# A nanobody against Bacteroidaceae dihydroneopterin aldolase

Target sequence: MKATDMYIIMKGIKLYAFHGVMEQERKIGANFIIDIKIKTDFSKAAISDSLEETISYADIFNDIRKEMEIPSQLLENVCQRICNRLFLSYSTIEYINIRLFKENPPMNSNSDTVGVEMNYER

Starting nanobody, numbered sequentially along the chain: ELQLVESGGGLVQAGGSLTVSCAASGRTFKNNGMGWSRQAPGKERELVAVITSDDRPTYADTVKGRFTISRDNAKNTLYLQMNSLKPEDTAMYYCAAKGSSGSPWKYWGQGTQVTVSG

Structure prediction before any mutation:
């Protein structure tokens, strides 16, 4: 029996942050939602039950939070920074899907959220 | 245990080049992930280049195309070749090594100062 595709999945990460093209957005801030799916080989942890053989969700969350604390104009740039950090920090990551949504975008929108989705390979 | 000592820092003009080195002792480093981080005054330490046990490098976007990480297993030495240096690259540069693939960076050197005048 052999695992071939292994993912760490974190959905609905809610963070308050200050991203936006408009200066007012960067002053006032908004709620953001992040979904992230990370391809990484944790087959050893699946057998050994050892945290040292996988990537901690708490560590991933802290990495995301630190990049979210730095304001950007574009959500695409935020996604790029998050994923670059994750690839640097964790050598076993091969692929990341990330979705970043801004809740309640500025008043001329008919949407509850707007966002970007990006896919990265090492 | 594994010990890391950096050297090769110094003062360099913008646009110049510099190589910093990290001597590893205590065990072979080729089976561990290794990397370079930097810390500028008033800023958080940031990873700039890492190399996996199977020799795959990854670079921070801020240094990609200008910095090259490499290692020499015969000398137990990790290198960072820095080209096209900018004043923003001014920082204390630290060598780091992992204890295992899933763990945080466990081993750190004392750092070597790189100053880019410009």
């Amino acid at each position: 029996m052999k695992a071939t595709d292994m993912y760490i999945i974190m959905k609905g990460i809610k963070l308050y942050a200050f991203h936006g093209v408009m200066e007012q957005e960067r002053k006032i801030g908004a709620n953001f939602i992040i979904d992230i799916k990370i391809k990484t080989d944790f087959s050893k942890a699946a057998i050994s039950d050892s945290l040292e053989e996988t990537i901690s969700y708490a560590d991933i969350f802290n990495d995301i939070r630190k990049e979210m604390e730095i304001p950007s104009q574009l959500l695409e740039n935020v996604c790029q920074r998050i994923c670059n950090r994750l690839f640097l920090s964790y050598s076993t990551i091969e692929y990341i899907n990330i979705r970043l949504f801004k809740e309640n975008p500025p008043m001329n929108s008919n949407s509850d959220t707007v966002g970007v989705e990006m896919n990265y390979e090492r | 245990e594994l010990q890391l000592v950096e050297s090769g820092g110094g003062l360099v003009q913008a646009g110049g080049s510099l190589t910093v080195s990290c001597a590893a002792s205590g065990r072979t480093f080729k089976n561990n992930g290794m990397g370079w981080s930097r810390q500028a005054p008033g800023k958080e330490r940031e990873l700039v280049a890492v190399i996996t046990s199977d020799d795959r490098p990854t670079y921070a976007d801020t240094v990609k195309g200008r910095f090259t990480i490499s290692r020499d297993n015969a000398k137990n030495t990790l290198y960072l070749q820095m080209n096209s240096l900018k004043p923003e690259d001014t920082a204390m540069y630290y060598c780091a090594a992992k204890g295992s693939s899933g763990s945080p960076w466990k081993y750190w050197g004392q750092g070597t100062q790189v100053t880019v005048s410009g």

Every structure and outcome here is a computed prediction, untested by experiment.

## CDR3 and the target's loops

Our first design carries S100->G and G102->M. With these mutations, the binder is predicted to bind about as before. Both CDR3 positions lose their hydrogen bonds to the backbone of target E52, while the methionine settles against target E53, T54 and T92, perhaps compensating. The starting sequence remains the running best.

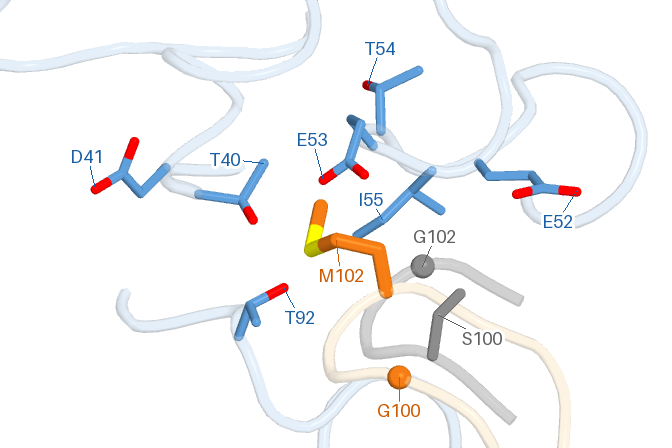
S100->G and G102->M near target E52, E53, T54 and T92, with old side chains gray, new ones orange and target residues blue. Throughout, dashed lines are the polar contacts of just the one model drawn; a bond that most other predictions lack is treated as absent in the text.

## CDR2 and CDR3

Next, take R56->K with S100->T. This design's predicted binding falls far below the running best. In CDR2, R56 forms a salt bridge with target E94, despite lying near the positive target R122. Lysine keeps the charge, yet the binder can no longer be placed reliably, so we keep neither mutation.

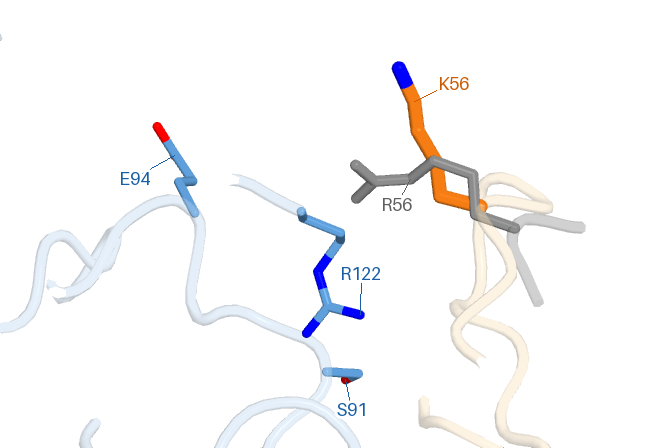
R56->K beside target S91, E94 and R122.

What about R56->S with S100->K? I'd call this a heavy loser for predicted binding. Serine cannot make the salt bridge, and lysine replaces a small residue bonded to the target backbone. Either could matter, but the binder's position is too uncertain to tell.

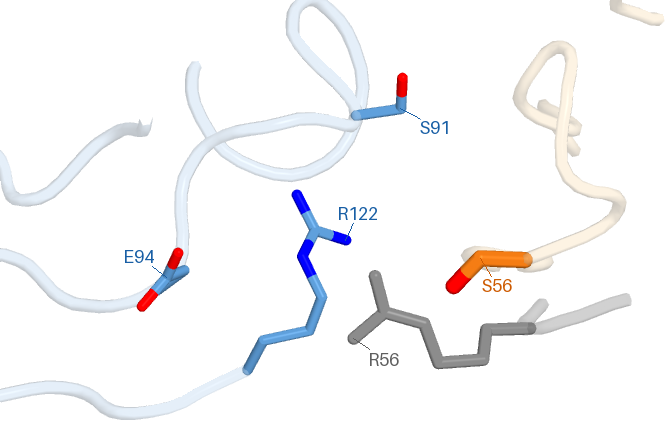
R56->S beside target S91, E94 and R122.

Now we have T58->A and P104->A. Owing to this pair, the modelled complex weakens sharply, with no dependable arrangement. Binder T58 rests against target F87 and L88 and hydrogen-bonds to target R122, whereas binder P104 has no steady contact. I suspect the loss of threonine, whose methyl and hydroxyl suit that mixed surface.

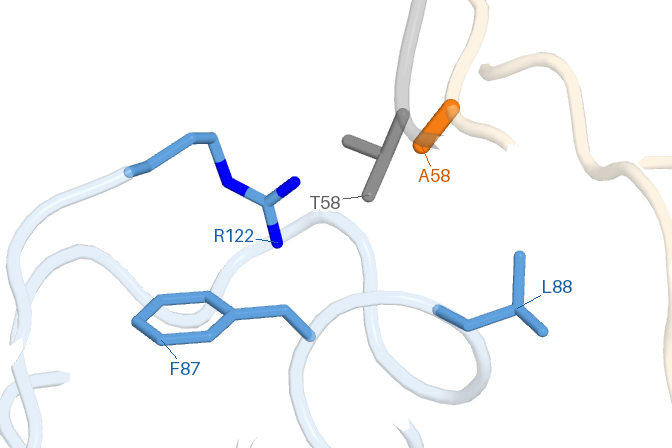
T58->A beside target F87, L88 and R122.

Here is the binder carrying T58->E and G102->Q, which is predicted to bind far worse than the running best. Its new contacts are unresolved. Glutamate may sit poorly beside the target's hydrophobic F87 and L88, and glutamine adds bulk where the binder's backbone meets target E52.

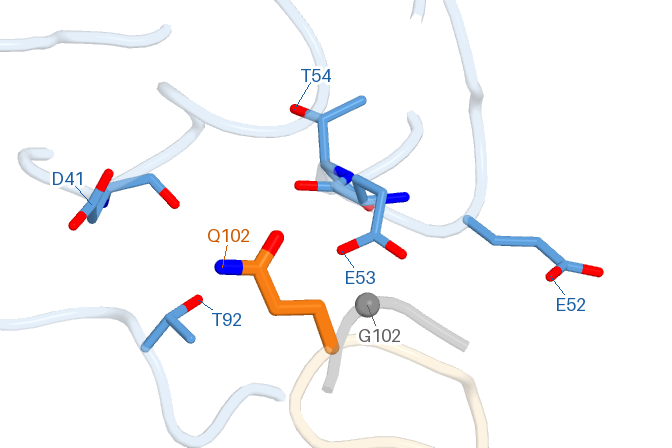
G102->Q laid onto the earlier design's pose, near target E52, E53 and T92.

The next design combines K98->Q and P104->K. It is expected to bind more avidly than the running best. Binder K98 hydrogen-bonds to the backbone of target S89; glutamine, both donor and acceptor, keeps that bond and also engages target S91. The new lysine leans against target E52, where proline had no lasting contact.

Elsewhere, binder T52 and R56 meet target R122, and binder S101 bonds to the backbone of target E52, while framework D61 lets go of target Q80 and N84. We can't divide the credit, and both mutations carry forward.

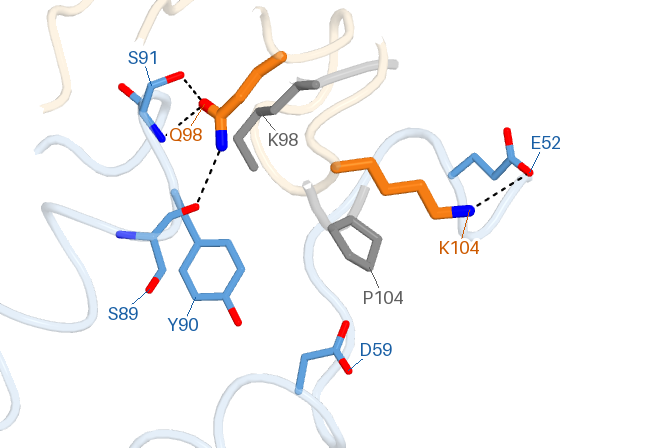
K98->Q and P104->K with target E52, D59, S89, Y90 and S91.

## Around target L88, S91 and E52

From there, we try G33->N in CDR1 and V50->L in CDR2. With these in place, the binder is predicted to hold far more loosely. Glycine only grazes target S91, while asparagine hydrogen-bonds to it. Leucine keeps valine's contact with target L88 and reaches S91 too. But despite other new bonds, binder Q98 loses the backbone of target S89 and S91, and binder S101 loses target T92. The added bulk may displace CDR3.

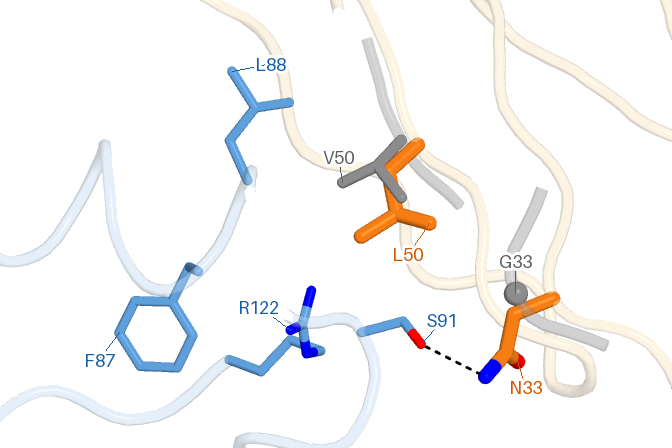
G33->N and V50->L near target F87, L88, S91 and R122.

Consider S101->G with G102->E. In computed binding, this design underperforms the running best. Glycine gives up serine's contacts with target E52, E53 and T92. Glutamate loses a backbone bond to target S91 and approaches the acidic E52 and E53, which probably repel it. Binder Q98's bonds to the target backbone also disappear.

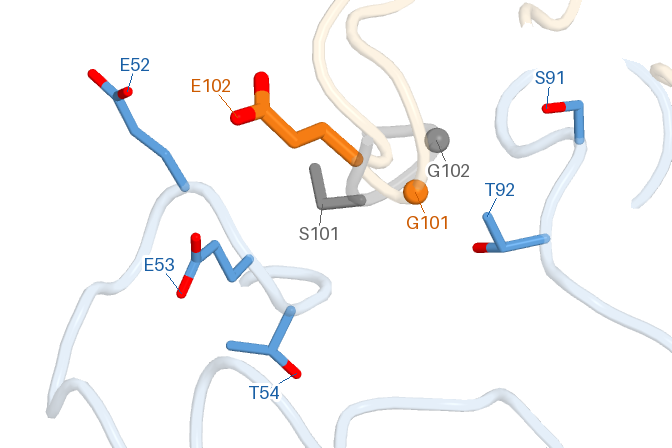
S101->G and G102->E near target E52, E53, S91 and T92.

Then come T58->Y and K104->H. I'd call them a major loss for predicted binding. A ring may be too large for threonine's place by target F87 and L88, and histidine offers target E52 less positive charge than lysine. Without a trustworthy structure, those remain guesses.

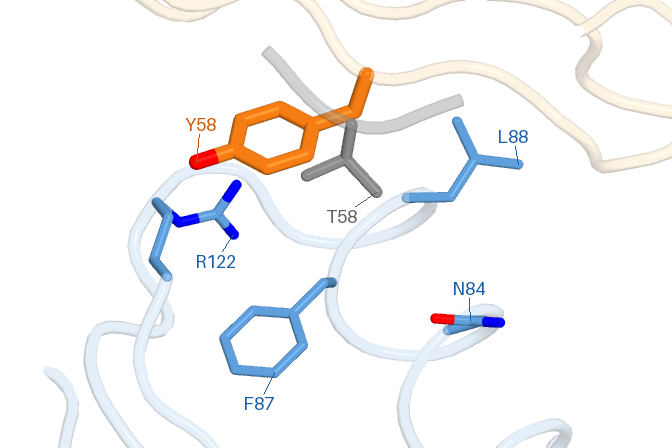
T58->Y beside target N84, F87, L88 and R122.

We turn to Y59->H and Q98->T. With this pair, the modelled complex weakens. Binder Y59 bonds through its backbone to target N84, which histidine merely brushes. Threonine seems too short to reproduce glutamine's bonds to target S89 and S91, and binder G102 loses its bond to S91 as well.

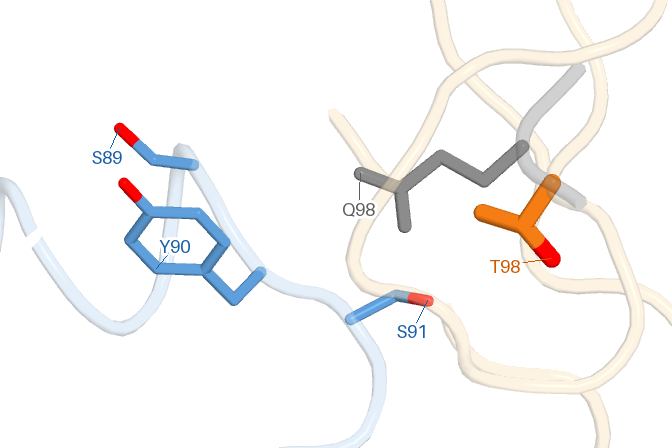
Q98->T beside target S89, Y90 and S91.

Here is a design with S100->W and K104->Q, which trails the running best badly in predicted binding. A bulky ring replaces the serine now bonded to target E53, and the positive charge beside target E52 goes. No convincing arrangement emerges to show which matters.

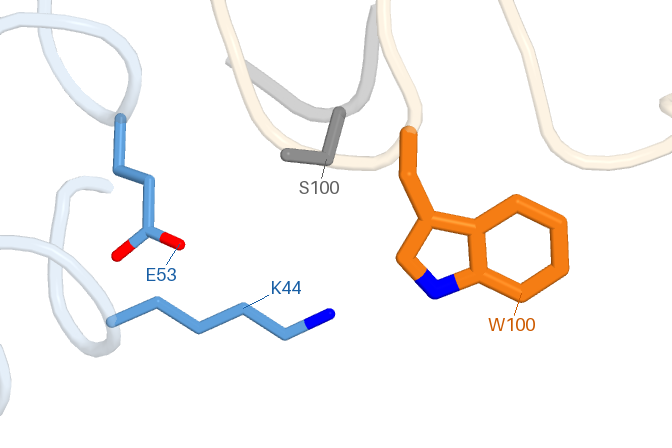
S100->W near target K44 and E53.

Next is S101->R with G102->S. This mutant is expected to bind less avidly than the running best. Arginine trades serine's contacts for a salt bridge with target D41 and contact with target K44, while binder position 102 switches its bond from target S91 to E52. Binder Q98 loses its bonds to the target backbone, and binder S103 leaves target I55. Apparently the salt bridge doesn't repay those losses.

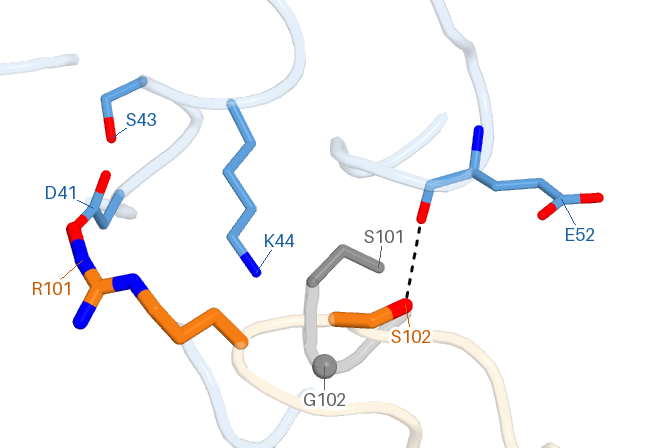
S101->R and G102->S near target D41, K44 and E52, with the old binder laid onto the new pose.

## Binder positions 33 and 59, with CDR3

Now take G33->I and Y59->L. Once they are introduced, the binder's predicted grip is much looser, and its placement is unclear. Isoleucine may crowd target S91, though we can't separate that from replacing the tyrosine beside target N84.

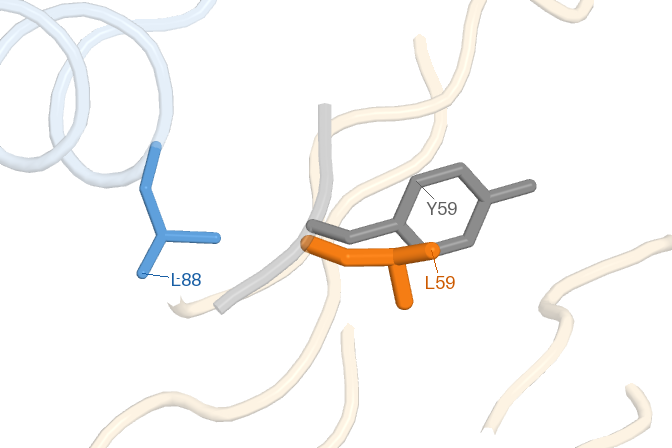
Y59->L near target L88.

How about G33->A with S103->N? This design's predicted binding outperforms the running best. Alanine, like glycine, only skims target S91. Asparagine gives up serine's contact with target I55 but keeps the bond to the backbone of target T54 and adds that of E52, plausibly through its longer reach. Binder K104 gains a salt bridge with target D59, and binder G102 bonds further to target S91, although binder S101 releases target T92. Both mutations carry forward.

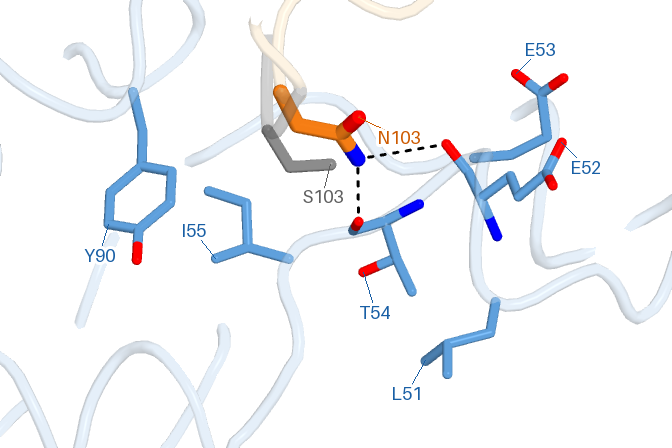
S103->N among target E52, T54, I55 and Y90.

To that we add Y59->V and G102->S. I'd call the pair a winner for predicted binding. Valine keeps the backbone bond to target N84, which evidently needs no ring. Serine loses glycine's bonds to target S91 and scarcely reaches target E52. Binder N103, however, now lies against target Y90 and bonds to the backbone of target S91 and T92.

That rearrangement may outweigh binder Q98 losing target S89 and binder S101 leaving target E52 and E53. We keep both mutations. Notice that G102->S also appeared in a weaker design, so we can't judge it apart from its company.

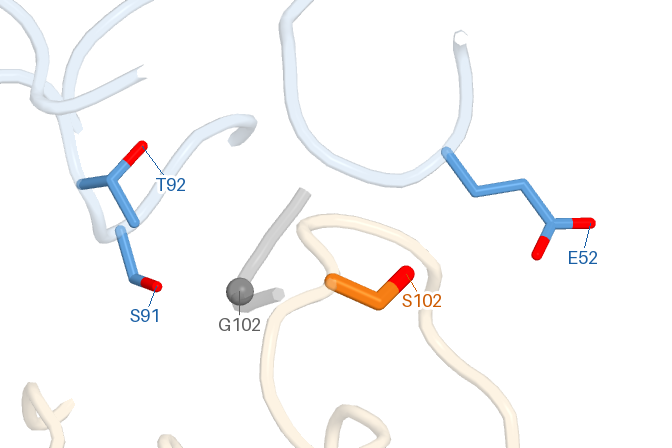
G102->S near target E52, S91 and T92.

Now consider A33->Q and Q98->N. Owing to these mutations, the computed complex weakens greatly. Glutamine at 33 presses against target S91, while the shorter asparagine at 98 loses its hydrogen bond to that residue. Crowding and lost reach could both contribute, and we keep neither.

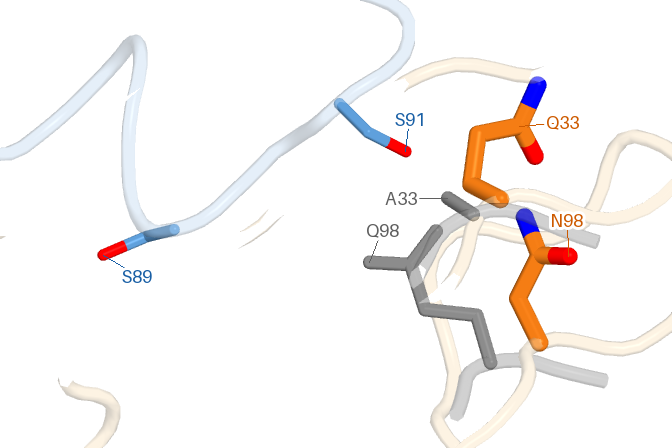
A33->Q and Q98->N beside target S89 and S91.

## The whole interface

The best design overall carries G33->A, Y59->V, K98->Q, G102->S, S103->N and P104->K. It is predicted to bind far better than the start, with moderate confidence in its interface.

Its sequence: ELQLVESGGGLVQAGGSLTVSCAASGRTFKNNAMGWSRQAPGKERELVAVITSDDRPTVADTVKGRFTISRDNAKNTLYLQMNSLKPEDTAMYYCAAQGSSSNKWKYWGQGTQVTVSG

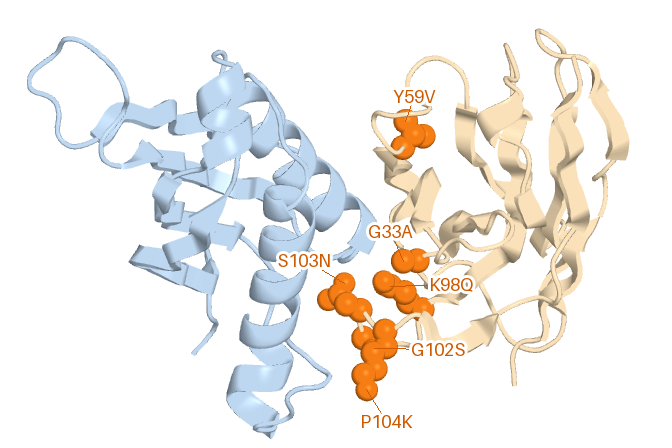
The final complex, with the target pale blue, the binder pale orange and mutated side chains as orange spheres.

So what does this target want? The predictions favor hydrophobic binder residues L47 and V50 against target L88, binder T52 against target S91 and R122, and arginine at 56 facing target E94. They favor a compact threonine at 58, spanning target F87, L88 and R122, and a backbone bond from binder position 59 to target N84. In CDR3, they favor the amides Q98 and N103 bonding to the target's S91 and T92 loop, supported by serine at 101 and lysine at 104.

They argue against anything larger than alanine at binder position 33, replacing R56 or T58, shortening Q98, or putting an acid at 102 beside target E52 and E53. Because the mutations all come in pairs, each of these preferences remains an inference.